# A nanobody against a YCII-related protein

The target is a YCII-related domain-containing protein from Actinomycetes, possibly one domain of a longer chain. Its site is built from two largely helical stretches, their adjoining loops and one strand residue.

Target sequence: MRYCLLMHYQEGTEVGLTEEDMAPAMAAFQQYADDLSAAGVLIDTEVLESVVATTTVTAHSGTPEIQDGPFADTKEKLGGIFVIEVDNLDEALKWAQRNPANGWGWIEIRPVARTYAADRGWYNP

Starting nanobody (VHH): ELQLVESGGGLVQAGGSLTVSCAASGRNLRIYAMGWSRQAPGKERELVAGIMANGGTYYADSVKGRFTISRDNAKNTLYLQMNSLKPEDTAMYYCAALYIFYLDIDELESYEYWGQGTQVTVSG

In silico complex, binder last:
Amino acid sequence: MRYCLLMHYQEGTEVGLTEEDMAPAMAAFQQYADDLSAAGVLIDTEVLESVVATTTVTAHSGTPEIQDGPFADTKEKLGGIFVIEVDNLDEALKWAQRNPANGWGWIEIRPVARTYAADRGWYNP
Amino acid sequence: ELQLVESGGGLVQAGGSLTVSCAASGRNLRIYAMGWSRQAPGKERELVAGIMANGGTYYADSVKGRFTISRDNAKNTLYLQMNSLKPEDTAMYYCAALYIFYLDIDELESYEYWGQGTQVTVSG
């Protein structure tokens, strides 16, 4: 089964962390990604830029709109994802508990309903 | 560069309460998981409580329900509220820190930075 691990946390710059303060996070995520890859369960991972780099697009008002910033103004921001392929939720939970972002954030575990491949279209993973 | 200084220890009667504090300086506390350990005379040091930056906590079975760990990141300070104190709680209490990116707040050997300790004595 395929799961998204969604990392939510306060951004370091909002709480006064320097680049030096945040550098150990990269080493920890490198090790975590390497462990997932060595176990053969890592599908994809992305760590996002700050929410200040966000552009939001909608036609909710009835006309196309483009705005700077995120859709929602929240304390904890979506900061990145890991997509993993494991047998069940118990296995996904074990990996989520090892995610470094647990130390200062929250990890949502969301089962993937459908995934796309150019040679298959949409399918259940 | 991270420095940890404990305070608030003292003499207290059994059944009483006490709060010990740990002031951190030199680094932003938000990058650390924090913990309290204790060492009684003739005993090995034991981990008493731990807390992550997001508020996740660990407690040793011997203190669960009686002790509360908390942190104030804005003041760069860690606290341990100790209630229903017993003579067995008599020990030197040490503040400790571990980079938050390493999640072993329940493992004594994972803590890299230590304070000098504050003495808590519980008389019966």

None of these binders has been made or assayed, so every structure and outcome is a prediction. Residues are numbered sequentially along each chain, not by an antibody scheme.

At the start, the binder's CDR1 loop meets target Val15, Leu17 and Asp21. CDR2 lies along target Asn102 to Trp106, and CDR3 spans both stretches, from target Pro24 and Ala25 to the Arg98–Trp104 segment. Each round makes substitutions in the template, the best design so far, and is judged against it.

## The CDR1 edge and the CDR3 flank

Round 1 pairs R30I with Y102D and is predicted to be neutral, so neither is kept. In CDR1, Arg30 rests against target Val15, while isoleucine reaches Leu17 as well. Binder position 102, in CDR3, makes no lasting contact as either tyrosine or aspartate.

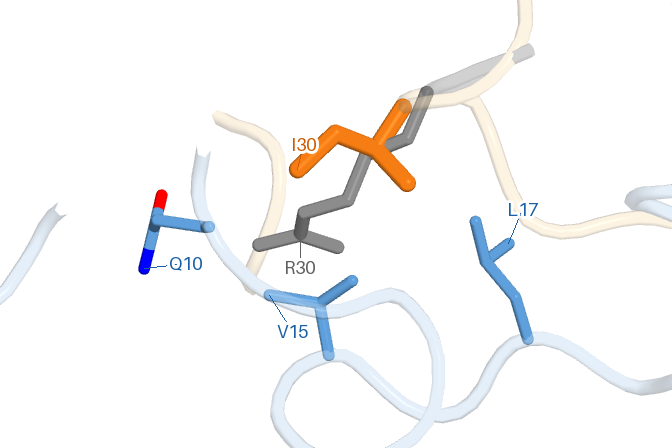
R30I beside target Val15 and Leu17, with the old side chain gray, the new one orange and target residues blue. Only one of the repeated predictions is pictured each time, with dashes for its possible hydrogen bonds; the text counts only contacts that most of the models share.

In round 2, N28P is computed to be unfavorable. The binder's Asn28 lies against target Leu17, and the proline variant cannot be placed reliably. Proline restricts the backbone and has no hydrogen-bond donor, either of which may disturb CDR1.

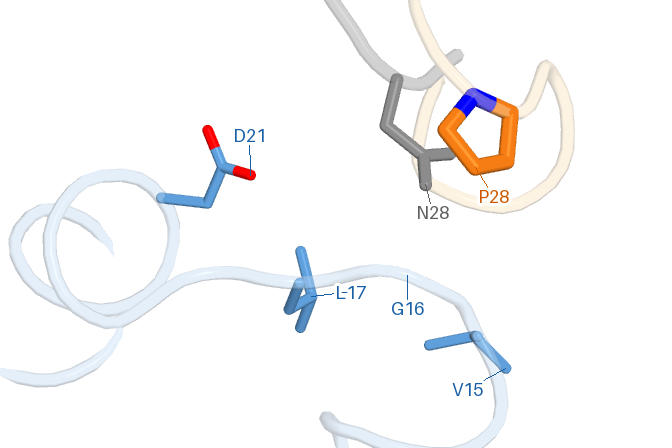
N28P with target Val15, Gly16, Leu17 and Asp21.

Round 3 tries I31Y, which is predicted to be deleterious. Ile31 of CDR1 fits against target Leu17 and Asp21; with tyrosine, the binding geometry is uncertain. The longer, rigid side chain may not fit that space.

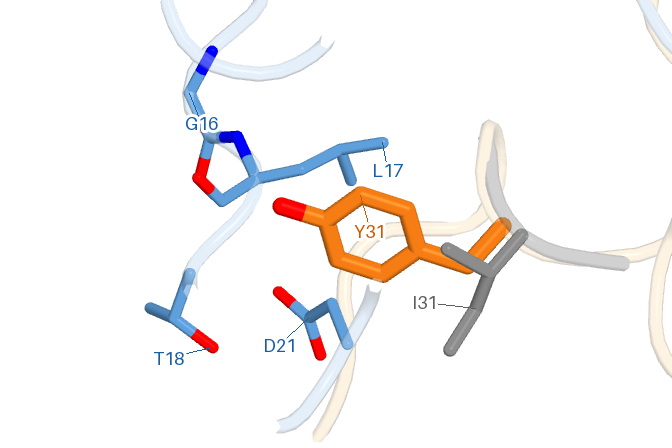
I31Y, laid onto the earlier design's pose, near target Leu17 and Asp21.

L103G, in round 4, is computed to be unfavorable. The binder's Leu103 lets CDR3 lean on target Arg98, Pro100 and Asn102. Glycine has no side chain to cover that surface, which probably explains why the variant finds no well-defined position.

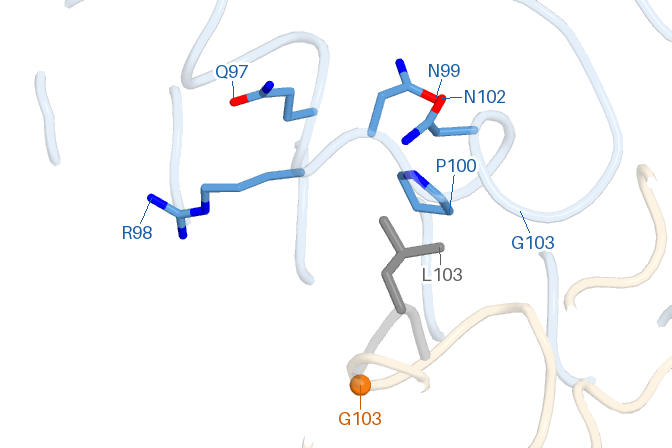
L103G with target Arg98, Pro100 and Asn102.

Round 5 makes R30V, and the substitution is predicted to be deleterious. Arg30 contacts target Val15, but the valine complex is too uncertain to compare. Branching near the backbone is an incomplete explanation, since isoleucine shares it and is tolerated alongside Y102D. The starting design remains the template.

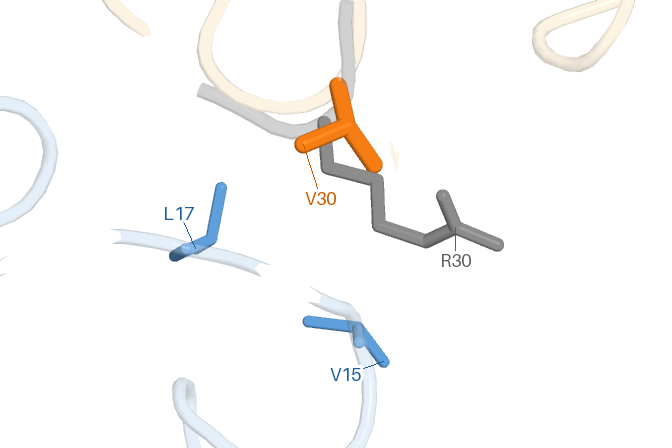
R30V next to target Val15 and Leu17.

## CDR2 and CDR3 around the target's Trp104

Round 6 combines M52R and A53G in CDR2; the pair is computed to be favorable and enters the template. Met52 sits against target Gly103, whereas arginine only grazes Asn102 and Gly103. Gly53 keeps alanine's main-chain hydrogen bond to target Gly103 but gives up its contact with Trp104. The contacts do not explain the gain, and neither substitution can be credited alone.

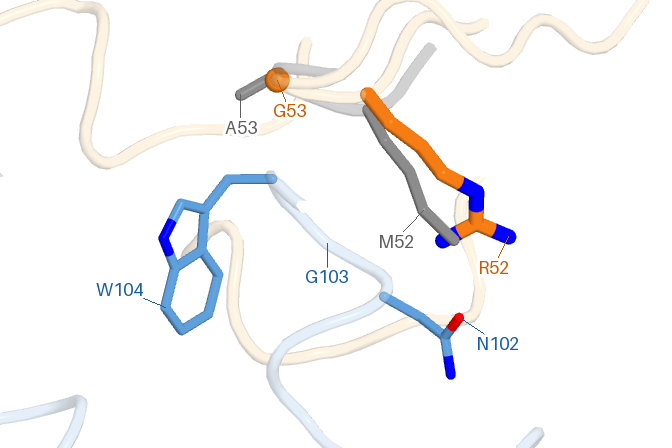
M52R and A53G beside target Asn102, Gly103 and Trp104.

In round 7, F101W is predicted to be beneficial and is carried forward. Phe101 of CDR3 touches target Pro24, Ala25, Ala28 and Trp104, and tryptophan retains all but Trp104. Binder Tyr99 also loses target Pro24, and binder Ile100 loses target Gly103. The broader indole may compensate by better covering the small nonpolar side chains of this helix.

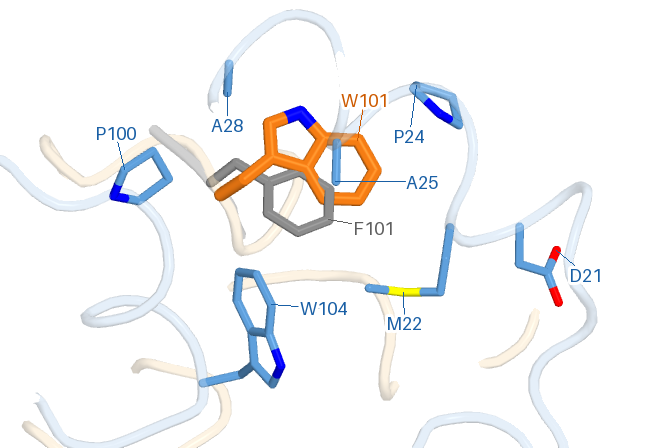
F101W with target Pro24, Ala25, Ala28 and Trp104.

Round 8 introduces N54F and I100Y, together computed to be strongly unfavorable. In the template, Asn54 of CDR2 hydrogen-bonds to the backbone of target Asn102 and Gly105 while resting on Trp104 and Trp106. Ile100 of CDR3 also meets Trp104. The double variant has no dependable placement, and this round cannot divide the blame.

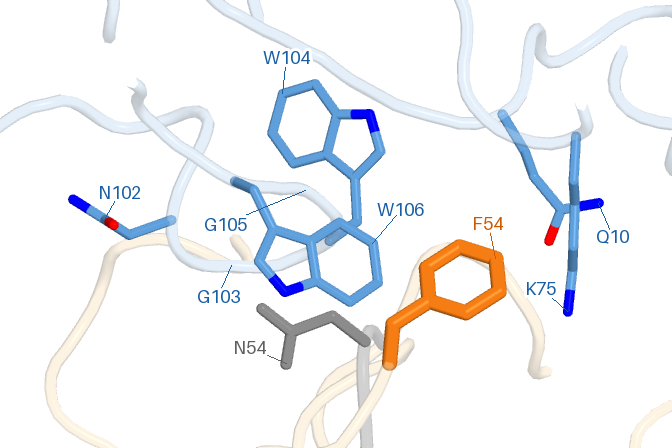
N54F, laid onto the earlier design's pose, near target Asn102 through Trp106.

I100V, the substitution of round 9, is predicted to be neutral, and the template keeps isoleucine. Both side chains contact target Trp104, so isoleucine's extra carbon appears to contribute little.

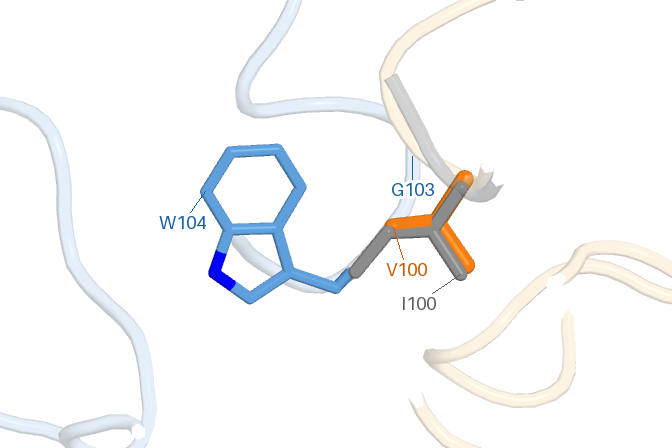
I100V beside target Gly103 and Trp104.

Round 10 takes N54F alone, which is predicted to be severely deleterious. Again no clear binding mode emerges, so the damage does not require I100Y. A phenyl ring cannot replace the amide's hydrogen bonds to target Asn102 and Gly105, a likely cause of the loss.

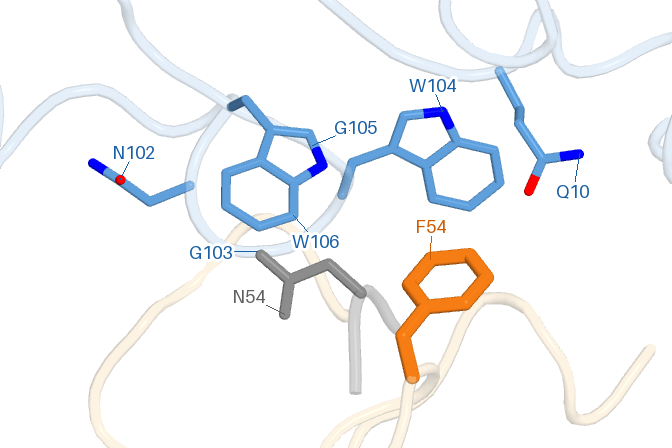
N54F with target Gln10 and Asn102 through Trp106.

In round 11, R52Y is computed to be highly unfavorable. Tyrosine settles against target Gly103, which arginine only brushes. Meanwhile CDR3 changes its contacts: Tyr99 gains target Pro24, Trp101 gains target Met22 and Trp104, and Leu103 loses target Pro100. These shifts do not clearly account for so large a penalty, and they show that added contacts need not improve a design.

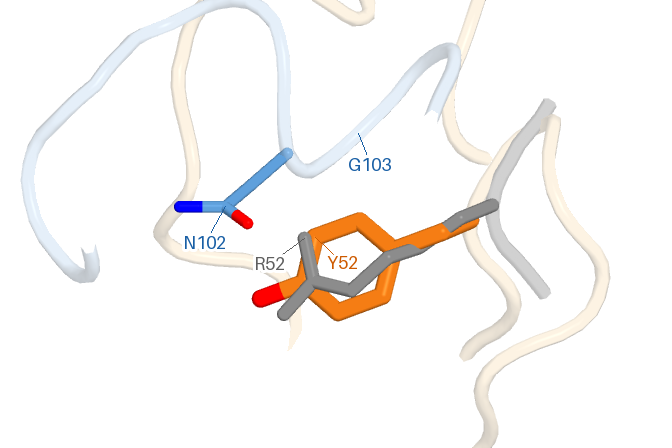
R52Y next to target Asn102 and Gly103.

## The target's Val15–Leu17 patch

Round 12 makes R30A, which is predicted to be beneficial and joins the template. Alanine touches target Val15 and Leu17, as Arg30 does by this stage. The difference appears nearby, where binder Asn28 gains hydrogen bonds to the backbone of target Val15 and Gly16. A methyl group may let CDR1 seat itself in a way that arginine, isoleucine and valine do not, although the latter two were tried on an earlier template.

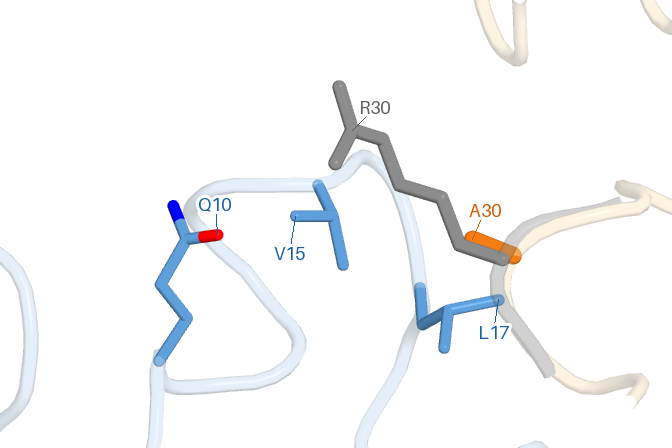
R30A with target Gln10, Val15 and Leu17.

For round 13 the substitution is N28W, computed to be strongly unfavorable. Asn28's hydrogen bonds to target Val15 and Gly16 disappear, along with its contact with Leu17, and tryptophan merely skims Val15. Taken with the proline result, this suggests a need for a compact polar residue that can pair with exposed backbone.

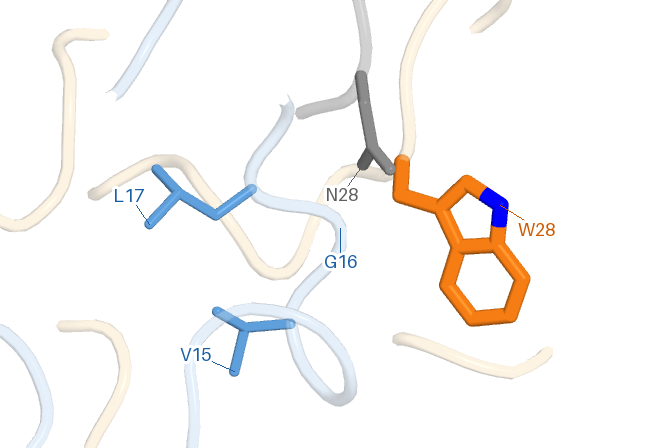
N28W beside target Val15, Gly16 and Leu17.

## The target's Asp21–Ala28 helix and Asn102–Trp106 segment

W101V, in round 14, is predicted to be deleterious. Valine still reaches target Pro24, Ala25 and Ala28 and adds Trp104, while binder Tyr99 regains Pro24. Over in CDR1, Asn28 loses its bond to target Gly16, and Ala30 leaves target Leu17. That tryptophan outranks both valine and phenylalanine suggests that the area covered matters more here than the number of residues touched.

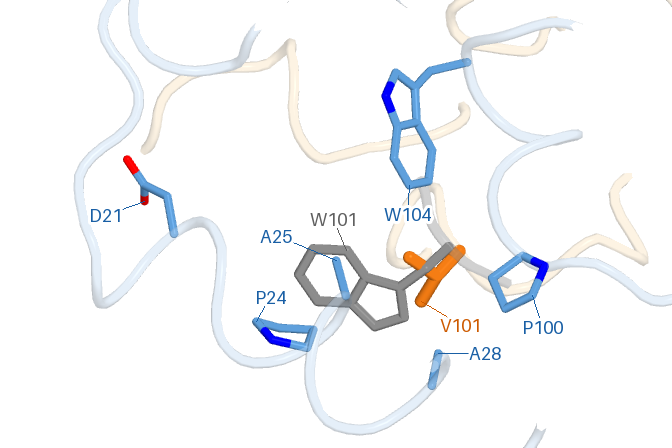
W101V with target Pro24, Ala25, Ala28 and Trp104.

Round 15 applies N54F to the Ala30 template, where it is computed to be highly unfavorable. Phenylalanine lies against target Val15 and Trp104, without asparagine's hydrogen bonds or its contact with Trp106. The loss spreads: binder Gly53 no longer bonds to target Gly103, and both the Asn28 bond and the Ala30 contact with target Val15 are gone. Asn54 therefore seems to help position both loops.

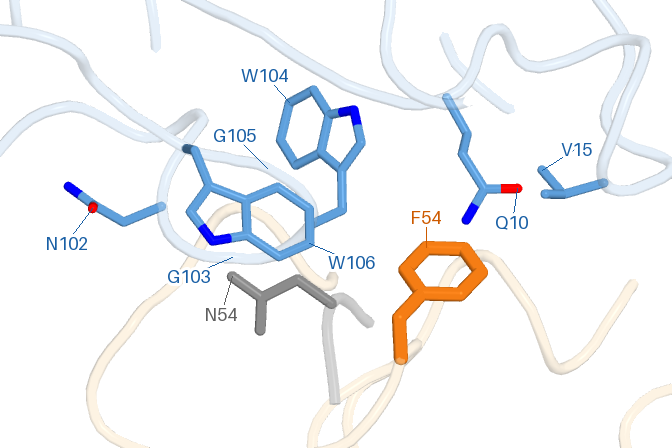
N54F near target Val15 and Asn102 through Trp106.

In round 16, R27N is predicted to be neutral and is not adopted. Arg27 of CDR1 forms a salt bridge with target Asp21, whereas asparagine has no stable partner; elsewhere, binder Trp101 picks up target Trp104. The ion pair may be worth little, as is common when water competes for both charges.

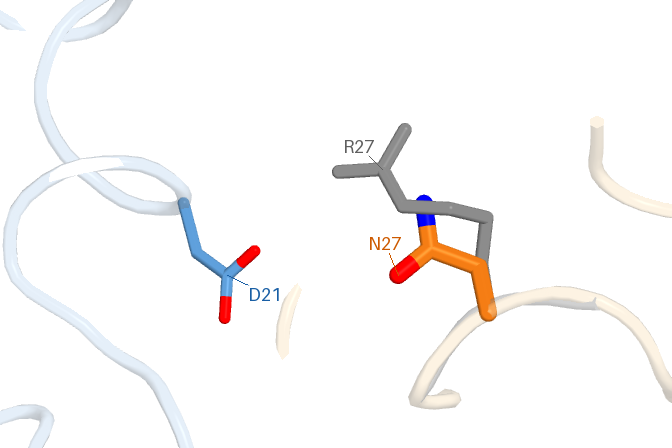
R27N beside target Asp21.

Round 17 tries I100V on the Ala30 template, and the change is computed to be neutral. Valine preserves the contact with target Trp104, which binder Trp101 now also touches. Either aliphatic residue appears sufficient, and isoleucine stays.

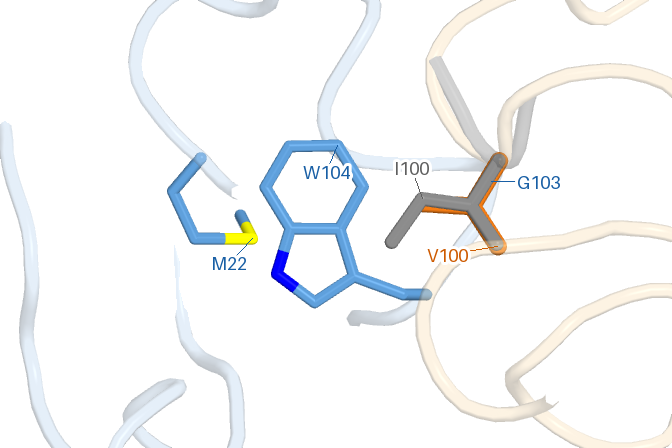
I100V with target Met22, Gly103 and Trp104.

## The assembled interface

The best design is the template from round 12, carrying R30A, M52R, A53G and F101W. It is predicted to be far better than the start, and its interface is modelled with confidence.

Final nanobody: ELQLVESGGGLVQAGGSLTVSCAASGRNLAIYAMGWSRQAPGKERELVAGIRGNGGTYYADSVKGRFTISRDNAKNTLYLQMNSLKPEDTAMYYCAALYIWYLDIDELESYEYWGQGTQVTVSG

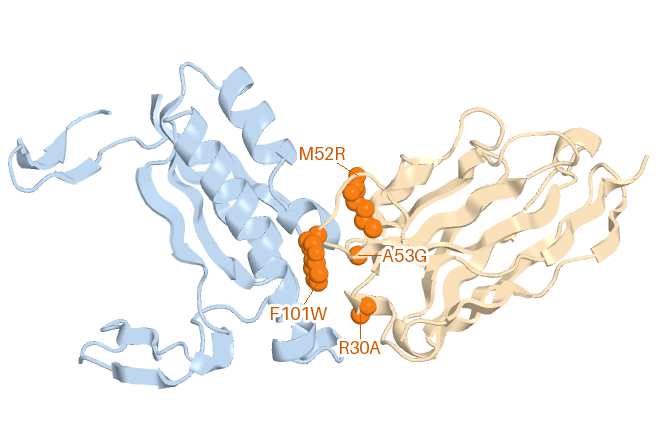
The whole final complex, with the target pale blue, the binder pale orange and side chains that differ from the start as orange spheres.

The predictions favor a binder that meets this target's exposed backbone with small amides: Asn54 for target Asn102 and Gly105, and Asn28 for target Val15 and Gly16. Beside them, they favor alanine at binder position 30 and the Arg52–Gly53 pair, whose separate contributions are unresolved.

For the nonpolar contacts, the preferred binder residues are a broad Trp101 over target Pro24, Ala25 and Ala28, Leu103 near target Pro100, and Ile31 against target Leu17. Binder position 100 accepts isoleucine or valine, and Arg27's salt bridge appears dispensable. The computed outcomes argue against the aromatic replacements tried at binder positions 28, 31, 52 and 54, against proline at 28 or valine at 30, and against shrinking the side chains at 101 and 103.